Student: The target is CyaY, an iron-sulfur cluster assembly protein from Azotobacter vinelandii, and the binder is an antibody Fv.

Target sequence: MSLTEARFHELIDDLQQNVEDVFEDSDLDVDLENSAGVLSVRFENGSQLILSRQEPLRQLWLAARSGGFHFDYDEAGGRWICDASGDSLGELLARVTLEQIGEELEFPEL

Starting design: VH: QVTLVESGGGVVQPGRSLRLSCAFSGFSLSTSGMGVGWIRQAPGKGLEWVAHIYWEDDKYYNPALKSRFTISRDNSKNTLYLQMNSLRAEDTAVYFCARIYYGSDYLFDYWGQGTTVTVSS VL: DIQMTQSPSFLSASVGDRVSITCKASQDIKRYVAWYQQKPGKAPKLLIYYASYLQSGVPDRFSGSGSGTDFTLTISSLQPEDFATYYCQQYYSYPWTFGQGTKLEIK

In silico complex, binder last:
Amino acid sequence: MSLTEARFHELIDDLQQNVEDVFEDSDLDVDLENSAGVLSVRFENGSQLILSRQEPLRQLWLAARSGGFHFDYDEAGGRWICDASGDSLGELLARVTLEQIGEELEFPEL
Amino acid sequence: QVTLVESGGGVVQPGRSLRLSCAFSGFSLSTSGMGVGWIRQAPGKGLEWVAHIYWEDDKYYNPALKSRFTISRDNSKNTLYLQMNSLRAEDTAVYFCARIYYGSDYLFDYWGQGTTVTVSS
Amino acid sequence: DIQMTQSPSFLSASVGDRVSITCKASQDIKRYVAWYQQKPGKAPKLLIYYASYLQSGVPDRFSGSGSGTDFTLTISSLQPEDFATYYCQQYYSYPWTFGQGTKLEIK
Repeated sequence: MSLTEARFHELIDDLQQNVEDVFEDSDLDVDLENSAGVLSVRFENGSQLILSRQEPLRQLWLAARSGGFHFDYDEAGGRWICDASGDSLGELLARVTLEQIGEELEFPEL
Repeated sequence: QVTLVESGGGVVQPGRSLRLSCAFSGFSLSTSGMGVGWIRQAPGKGLEWVAHIYWEDDKYYNPALKSRFTISRDNSKNTLYLQMNSLRAEDTAVYFCARIYYGSDYLFDYWGQGTTVTVSS
Repeated sequence: DIQMTQSPSFLSASVGDRVSITCKASQDIKRYVAWYQQKPGKAPKLLIYYASYLQSGVPDRFSGSGSGTDFTLTISSLQPEDFATYYCQQYYSYPWTFGQGTKLEIK
């Protein structure tokens, strides 16, 4: 069953807030910007993560140093799943954060 | 305006080396979500991905070429390089430099006009 | 390596026609296909990414569709400037690979 437009935006808003909370609660010096529904996480070393919503496909897109990742929402599991690898968003965020800044962070079910 | 200009092509004998350069402007490779790469096209043939490099110096190569070709960059000069060693006749092609952009799903959105490499005895 | 096979290799059509070019991947690549246009003596130009997203500045007569292994580029009303060779590319896994090209000729 496909997501409604309203539910899609609600889920994206929730995941973006959870990601912001993880970084805000960390000891890391990061610049968080959420503008026009796009969340940007800029690290002290100048690298960045960008989380954007792609409404026509009901997808979350993550731009990271290692590439672009596309996530579908899995209603049954309550999390976002990468269409190429099957990784959850939380797993992939932890991996790319470790790759880009060498820090191990834990993300909730995303 | 984004531009990319390739140089360093020419005629070389098999077994020799050649270094290609790509001077680009309108963006910086130090900017997150950016990359640059090389794609080649043999005469009358299609496109072949050679290698690319991302803004944090992560490099990806066509495995068929990795033993002989090295991609590198100099961010202070906005320049991308391709070192090609042990050249063979099959390396004869036009070599394009192209930008990778996260807003185009990390695909090649702007291309130079290419530089021609001819490997011939 | 993932092979991309385009059909047809050559296509002849008139201005105003609707034309389609297909690309078949040797394995499931989800939506990870791009389409490029290359005019004689010029560099390629990105048209479509992620199977169906139109690149900025590309006319809306171009569209892409498909998922899995079968992909289609469609031009809804062919214009004189659309005479070119078209390439699909997969970017699901390295090495990134292109189709062999489809040359579109105007009758």

Where does the antibody sit?

Tutor: Across the target's strands, around Ile50, Trp61, Ala63 and His70, reaching helical Leu57 and the loop residues Arg65 and Asp83. Every structure and effect on binding here is computed, not measured. Antibody residues carry VH or VL and are numbered sequentially along each chain; unlabelled residues are the target's.

Student: In which direction does binding move with VH E56F plus VL Y50Q and Y92K?

Tutor: Sharply downward, in the prediction. VH Glu56 forms a salt bridge with Arg65, and VL Tyr92 touches Ala84. VL Tyr50 lies against Leu57, Trp61 and His70 and hydrogen-bonds to Gln59 and Asp83. The variant cannot be placed reliably, so it is unclear whether losing the charge or either ring matters most. We keep the starting design.

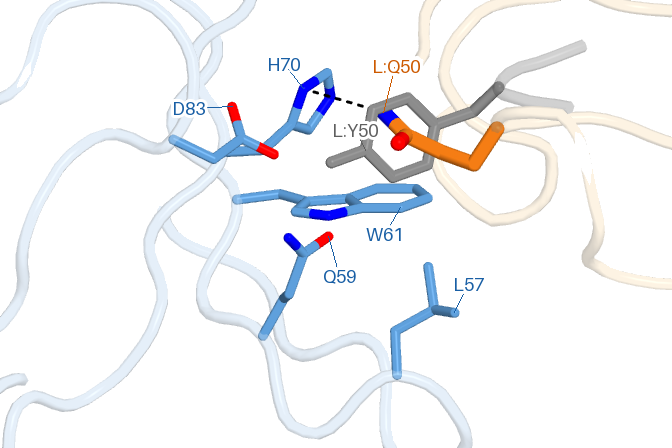
VL Y50Q beside Leu57, Gln59, Trp61, His70 and Asp83, with the old side chain gray, the new one orange and target residues blue. Here and below, any dashes link polar atoms that lie close in one sampled model; only those that persist from model to model count as bonds in the text.

Student: Would VH Y102W and Y106F be expected to raise or lower binding?

Tutor: Neither; predicted binding is about unchanged. The larger VH Trp102 keeps Ile50 and trades Ala63 for Val38. VH Phe106 still covers Ala63, Gly67 and Gly68, but without a hydroxyl it loses the hydrogen bond to the Ala64 backbone. The start remains the running best.

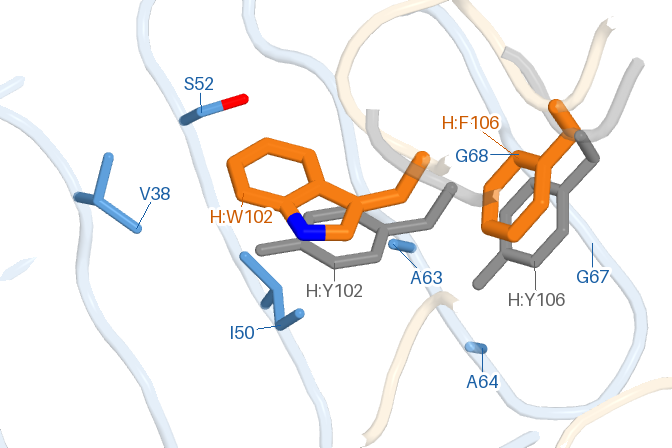
VH Y102W and Y106F near target Val38, Ile50, Ala63, Ala64, Gly67 and Gly68.

Student: Do VH Y102W, S104N and Y106F together cost us anything?

Tutor: No, they gain predicted binding and give a new running best. VH Trp102 now spans Val38, Ile50 and Ala63, while VH Phe106 sits as in the previous step. Only S104N separates the two variants, so it makes the difference in this setting. Neither serine nor asparagine there holds a steady target contact, so it may act by shaping the loop.

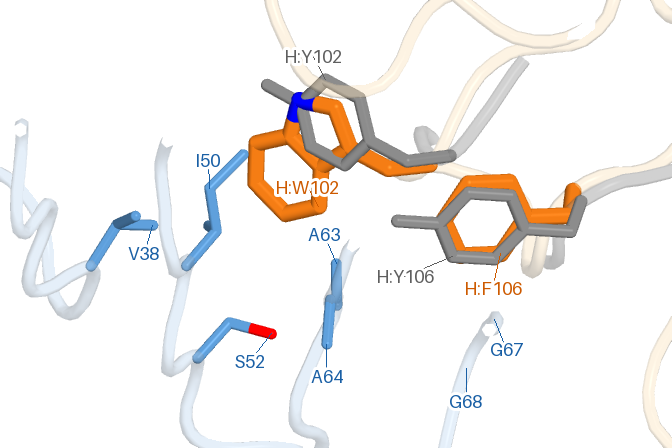
VH Y102W and Y106F in this variant, with target Val38, Ile50, Ser52, Ala63 and Gly68.

Student: Do VH G33A and M34V with VL Y94T help or hurt?

Tutor: Neither, as modelled. The added methyl lets VH Ala33 meet Gln48, while the other two positions stay off the target. Nearby, VH Ser32 shifts its packing from Gln48 to Ser47 and Arg65, and VH Glu56 loses a hydrogen bond to Ser47. Gains and losses may cancel, and the running best stands.

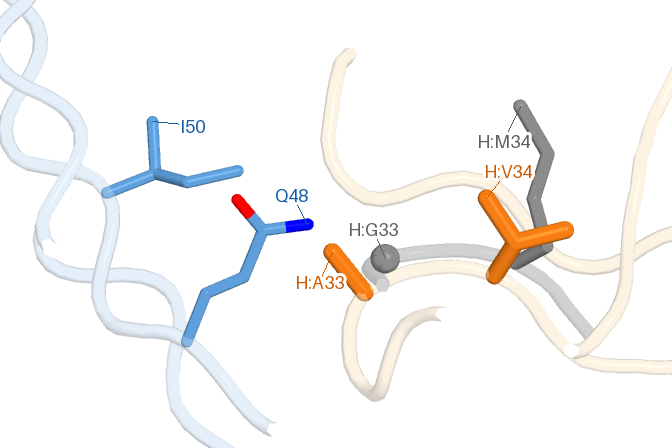
VH G33A and M34V beside target Gln48 and Ile50.

Student: Would a variant with VH G33A, M34V and G103Q plus VL Y94T outcompete the running best?

Tutor: Plausibly, by a slight predicted margin, and all four replacements are carried forward. VH Ala33 now grazes Ile50. The only addition to the previous step is VH G103Q, which makes no lasting contact. Replacing a flexible glycine might steady the loop, though that is an inference.

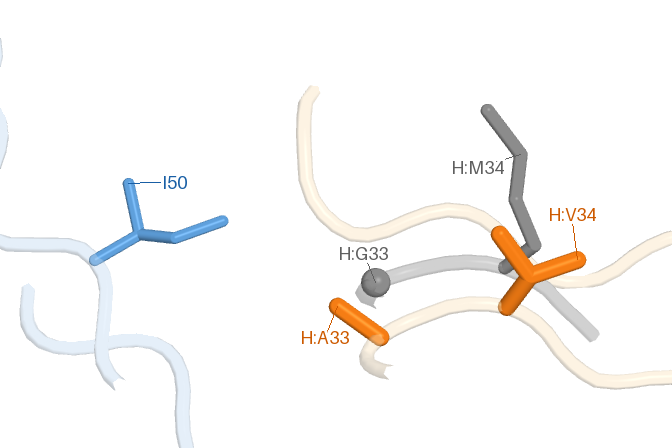
VH G33A and M34V beside target Ile50.

Student: Which way does binding move with VH Y101T and VL S93Y?

Tutor: Downward, by the prediction, so we drop the pair. Neither position engages the target before or after. Elsewhere, VH Ser32 loses its hydrogen bond to the Gln48 backbone, while VH Glu56 gains one to the Ser47 backbone. These contacts do not clearly explain the decline.

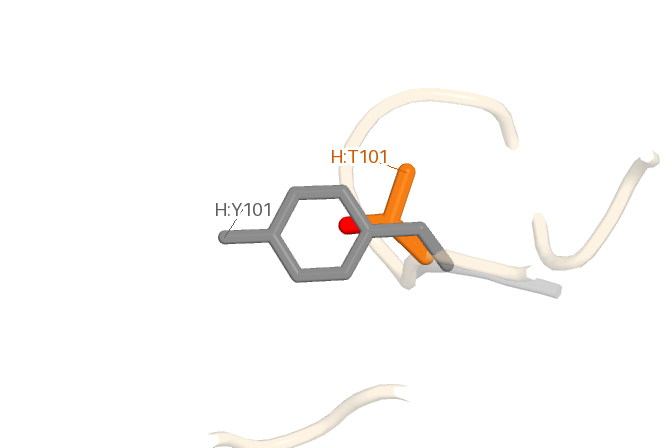
VH Y101T, with no target residue near enough to draw.

Student: Relative to the running best, should VH S32N, H52L and Y101T raise or lower binding?

Tutor: Neither; it is expected to stay level. VH Ser32 hydrogen-bonds to Gln48, whereas asparagine bonds to the Gly46 backbone and rests against Ser47 and Gln48. The other two positions make no steady contact. VH Tyr54 picks up a hydrogen bond to the Ala64 backbone, but VH Glu56 loses its salt bridge with Arg65. It looks like an even trade, and it is not adopted.

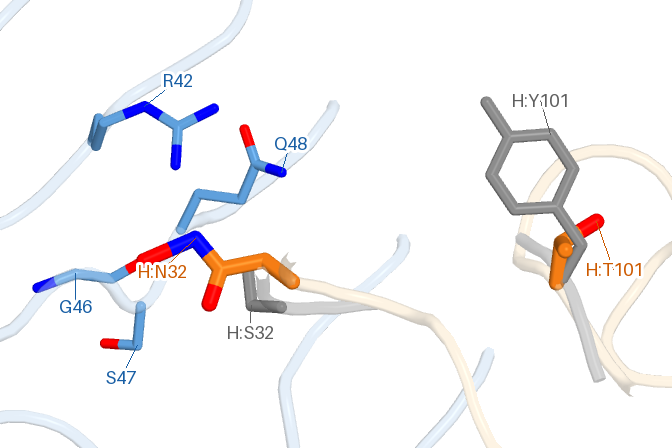
VH S32N and Y101T with target Arg42, Gly46, Ser47 and Gln48.

Student: Is there any cost to VH W55S and W102I with VL R31T?

Tutor: Yes, a large loss of predicted binding. In the running best, which we keep, VH Trp55 covers Gly46 and Ser47, VH Trp102 covers Ile50 and Ala63, and VL Arg31 leans on Leu57. Shrinking all three probably removes useful packing surface, but the variant has no trustworthy docked position, and no single replacement can be blamed.

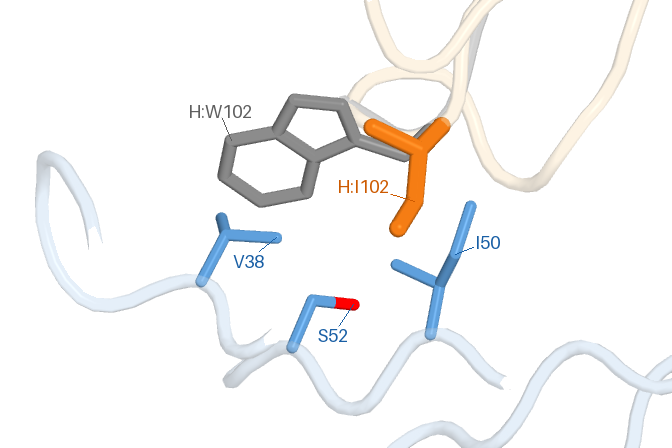
VH W102I near target Val38, Ile50 and Ser52, with the old binder laid onto the new pose.

Student: Do VH A33V, H52L and Y101T help or hurt?

Tutor: They help in the prediction, and this becomes the running best. Where alanine only brushes Ile50, branched VH Val33 packs against it, a natural hydrophobic pairing. VH Leu52 and Thr101 stay off the target. As in their earlier appearance together, VH Tyr54 gains the Ala64 backbone bond and VH Glu56 loses its salt bridge. Valine may tip the balance, but that earlier variant also carries VH S32N, so the comparison does not isolate it.

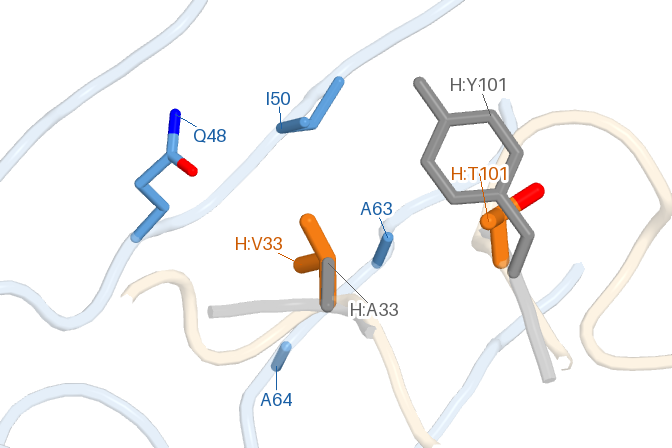
VH A33V and Y101T with target Gln48, Ile50, Ala63 and Ala64.

Student: Would the VH L52H and Q103S variant outcompete the running best?

Tutor: No, it is predicted to lose, and we set it aside. Neither position has a steady target contact in either form, although VH Trp55 slips off Arg65. The effect is presumably indirect, and this step cannot separate the two replacements.

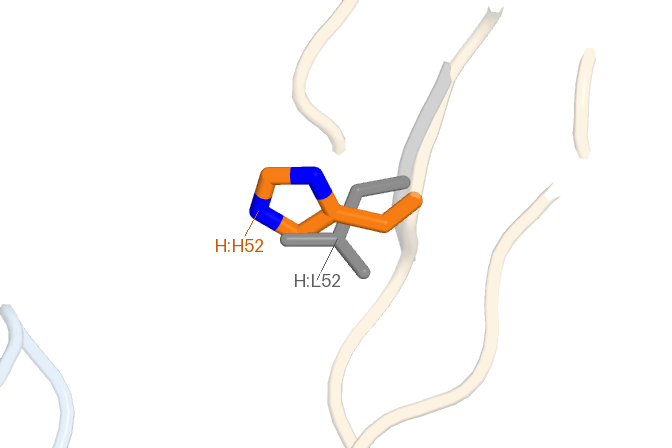
VH L52H, with no target residue within drawing distance.

Student: Where does binding go with VH V33G, L52H and W55F?

Tutor: Nowhere; the prediction stays about flat. VH Gly33 gives up Ile50, and VH Phe55 sits on Gly46 instead of Ser47 and Arg65. VH Tyr54 loses its hold on Ala64 and Arg65. A new backbone hydrogen bond from VH Ser32 to Gln48, and VH Glu56 settling against Arg65, may compensate. The running best is unchanged.

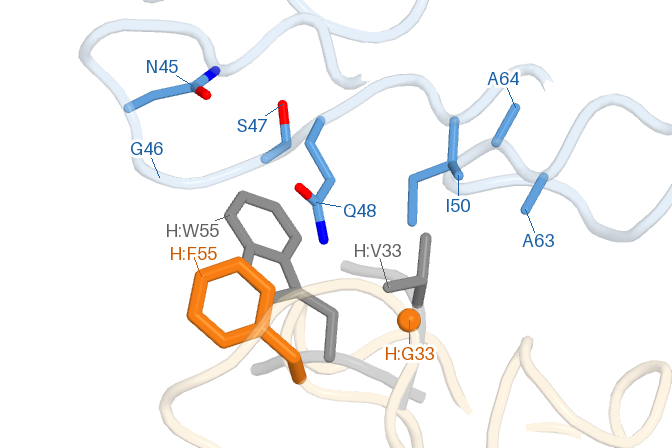
VH W55F and V33G with target Gly46, Ser47, Gln48 and Ile50.

Student: Would you expect VH L52H and W55Y with VL Y53F to raise or lower binding?

Tutor: Neither; computed binding holds, and so does the running best. VH Tyr55 leaves Arg65 but hydrogen-bonds to the backbones of Asn45 and Ser47, perhaps offsetting the contacts that VH Tyr54 again loses. VL Phe53 lets go of Pro56 while keeping Gln54, Leu57 and Trp61, which suggests the ring does most of the work there.

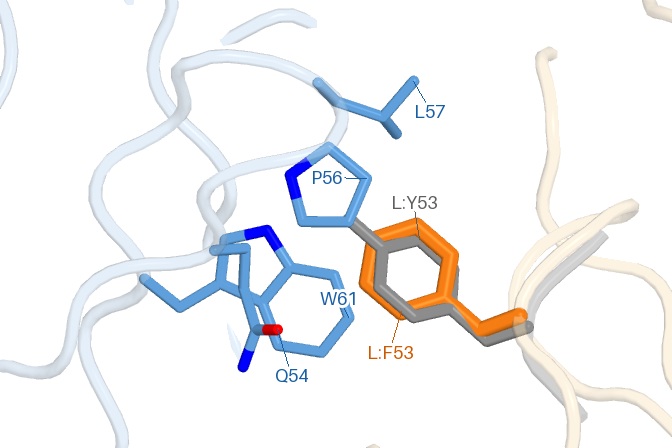
VL Y53F beside target Gln54, Pro56, Leu57 and Trp61.

Student: Do VH T31D, L52V and W55Y cost us anything?

Tutor: Yes, predicted binding falls, so none is kept. VH Thr31 only skims the target, whereas aspartate makes a backbone hydrogen bond with Arg42. VH Tyr55 trades Ser47 and Arg65 for packing and a hydrogen bond at Gly46, and VH Val52 makes no steady contact. Meanwhile, VH Ser32 and Tyr54 lose their bonds to the Gln48 and Ala64 backbones, which may outweigh the new ones.

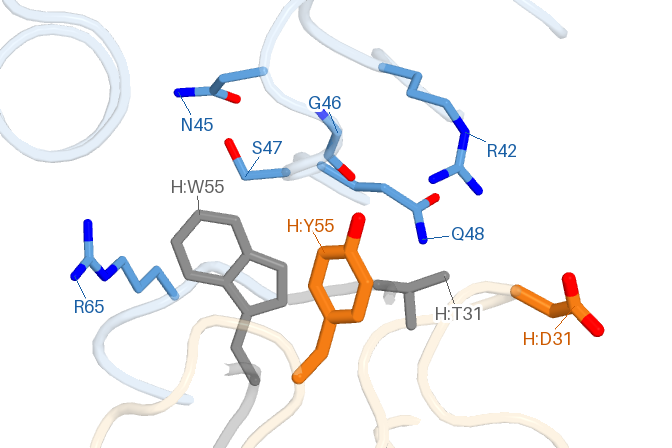
VH W55Y and T31D with target Arg42, Gly46, Ser47, Gln48 and Arg65.

Student: Does VL Y50M help or hurt?

Tutor: It hurts badly in the prediction and is discarded. Methionine still reaches Leu57, Trp61 and His70, but it loses the packing against Gln59 and the hydrogen bonds to Gln59 and Asp83. Across the interface, VH Val33 also comes off Ile50. Since this replacement comes alone, the loss belongs to it, and hydrophobic bulk apparently cannot stand in for a ring bearing a hydroxyl.

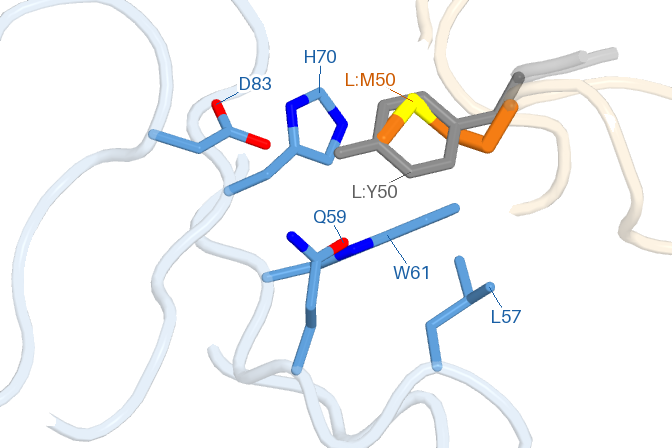
VL Y50M among target Leu57, Gln59, Trp61, His70 and Asp83.

Student: Which design comes out best overall?

Tutor: The one from the VH A33V, H52L and Y101T step. Relative to the start, it carries VH G33V, M34V, H52L, Y101T, Y102W, G103Q, S104N and Y106F, plus VL Y94T. Its predicted binding is far better than the start's, with moderate confidence in the modelled interface.

Final design: VH: QVTLVESGGGVVQPGRSLRLSCAFSGFSLSTSVVGVGWIRQAPGKGLEWVALIYWEDDKYYNPALKSRFTISRDNSKNTLYLQMNSLRAEDTAVYFCARITWQNDFLFDYWGQGTTVTVSS VL: DIQMTQSPSFLSASVGDRVSITCKASQDIKRYVAWYQQKPGKAPKLLIYYASYLQSGVPDRFSGSGSGTDFTLTISSLQPEDFATYYCQQYYSTPWTFGQGTKLEIK

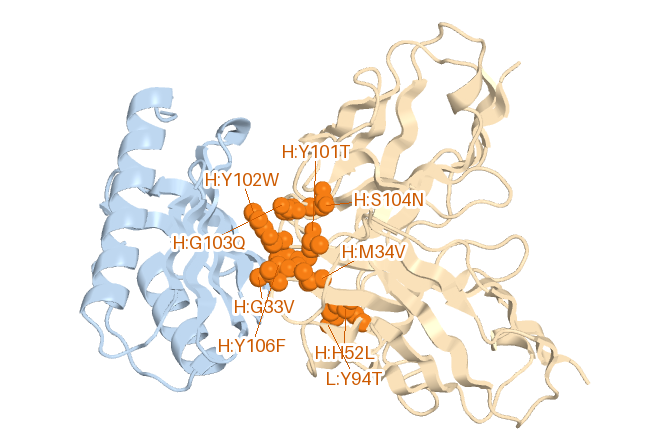
The whole final complex, with the target pale blue, the binder pale orange and side chains that differ from the start as orange spheres.

Student: So what does this target want from a binder?

Tutor: Most clearly, the predictions favor tyrosine at VL 50, pairing a ring against Leu57, Trp61 and His70 with hydrogen bonds to Gln59 and Asp83. VL Tyr32, Tyr49 and Tyr53 surround it, and phenylalanine seems tolerable at VL 53.

On the VH side, the favored design lays aromatic Trp102 and Phe106 over the patch formed by Ile50, Ala63, Gly67 and Gly68. VH Ser32 and Tyr54 hydrogen-bond to the target's backbone, and acidic VH Asp58 pairs with Arg65. A small hydrophobic residue at VH 33 suits Ile50 but appears dispensable, and VH 55 accepts other aromatics in some combinations. The predictions also favor VH Asn104 and, slightly, VH Gln103, although neither steadily touches the target.

They argue against replacing VL Tyr50 with a merely hydrophobic side chain, shrinking several large contact residues at once, or counting a new hydrogen bond as a gain before checking which existing ones disappear.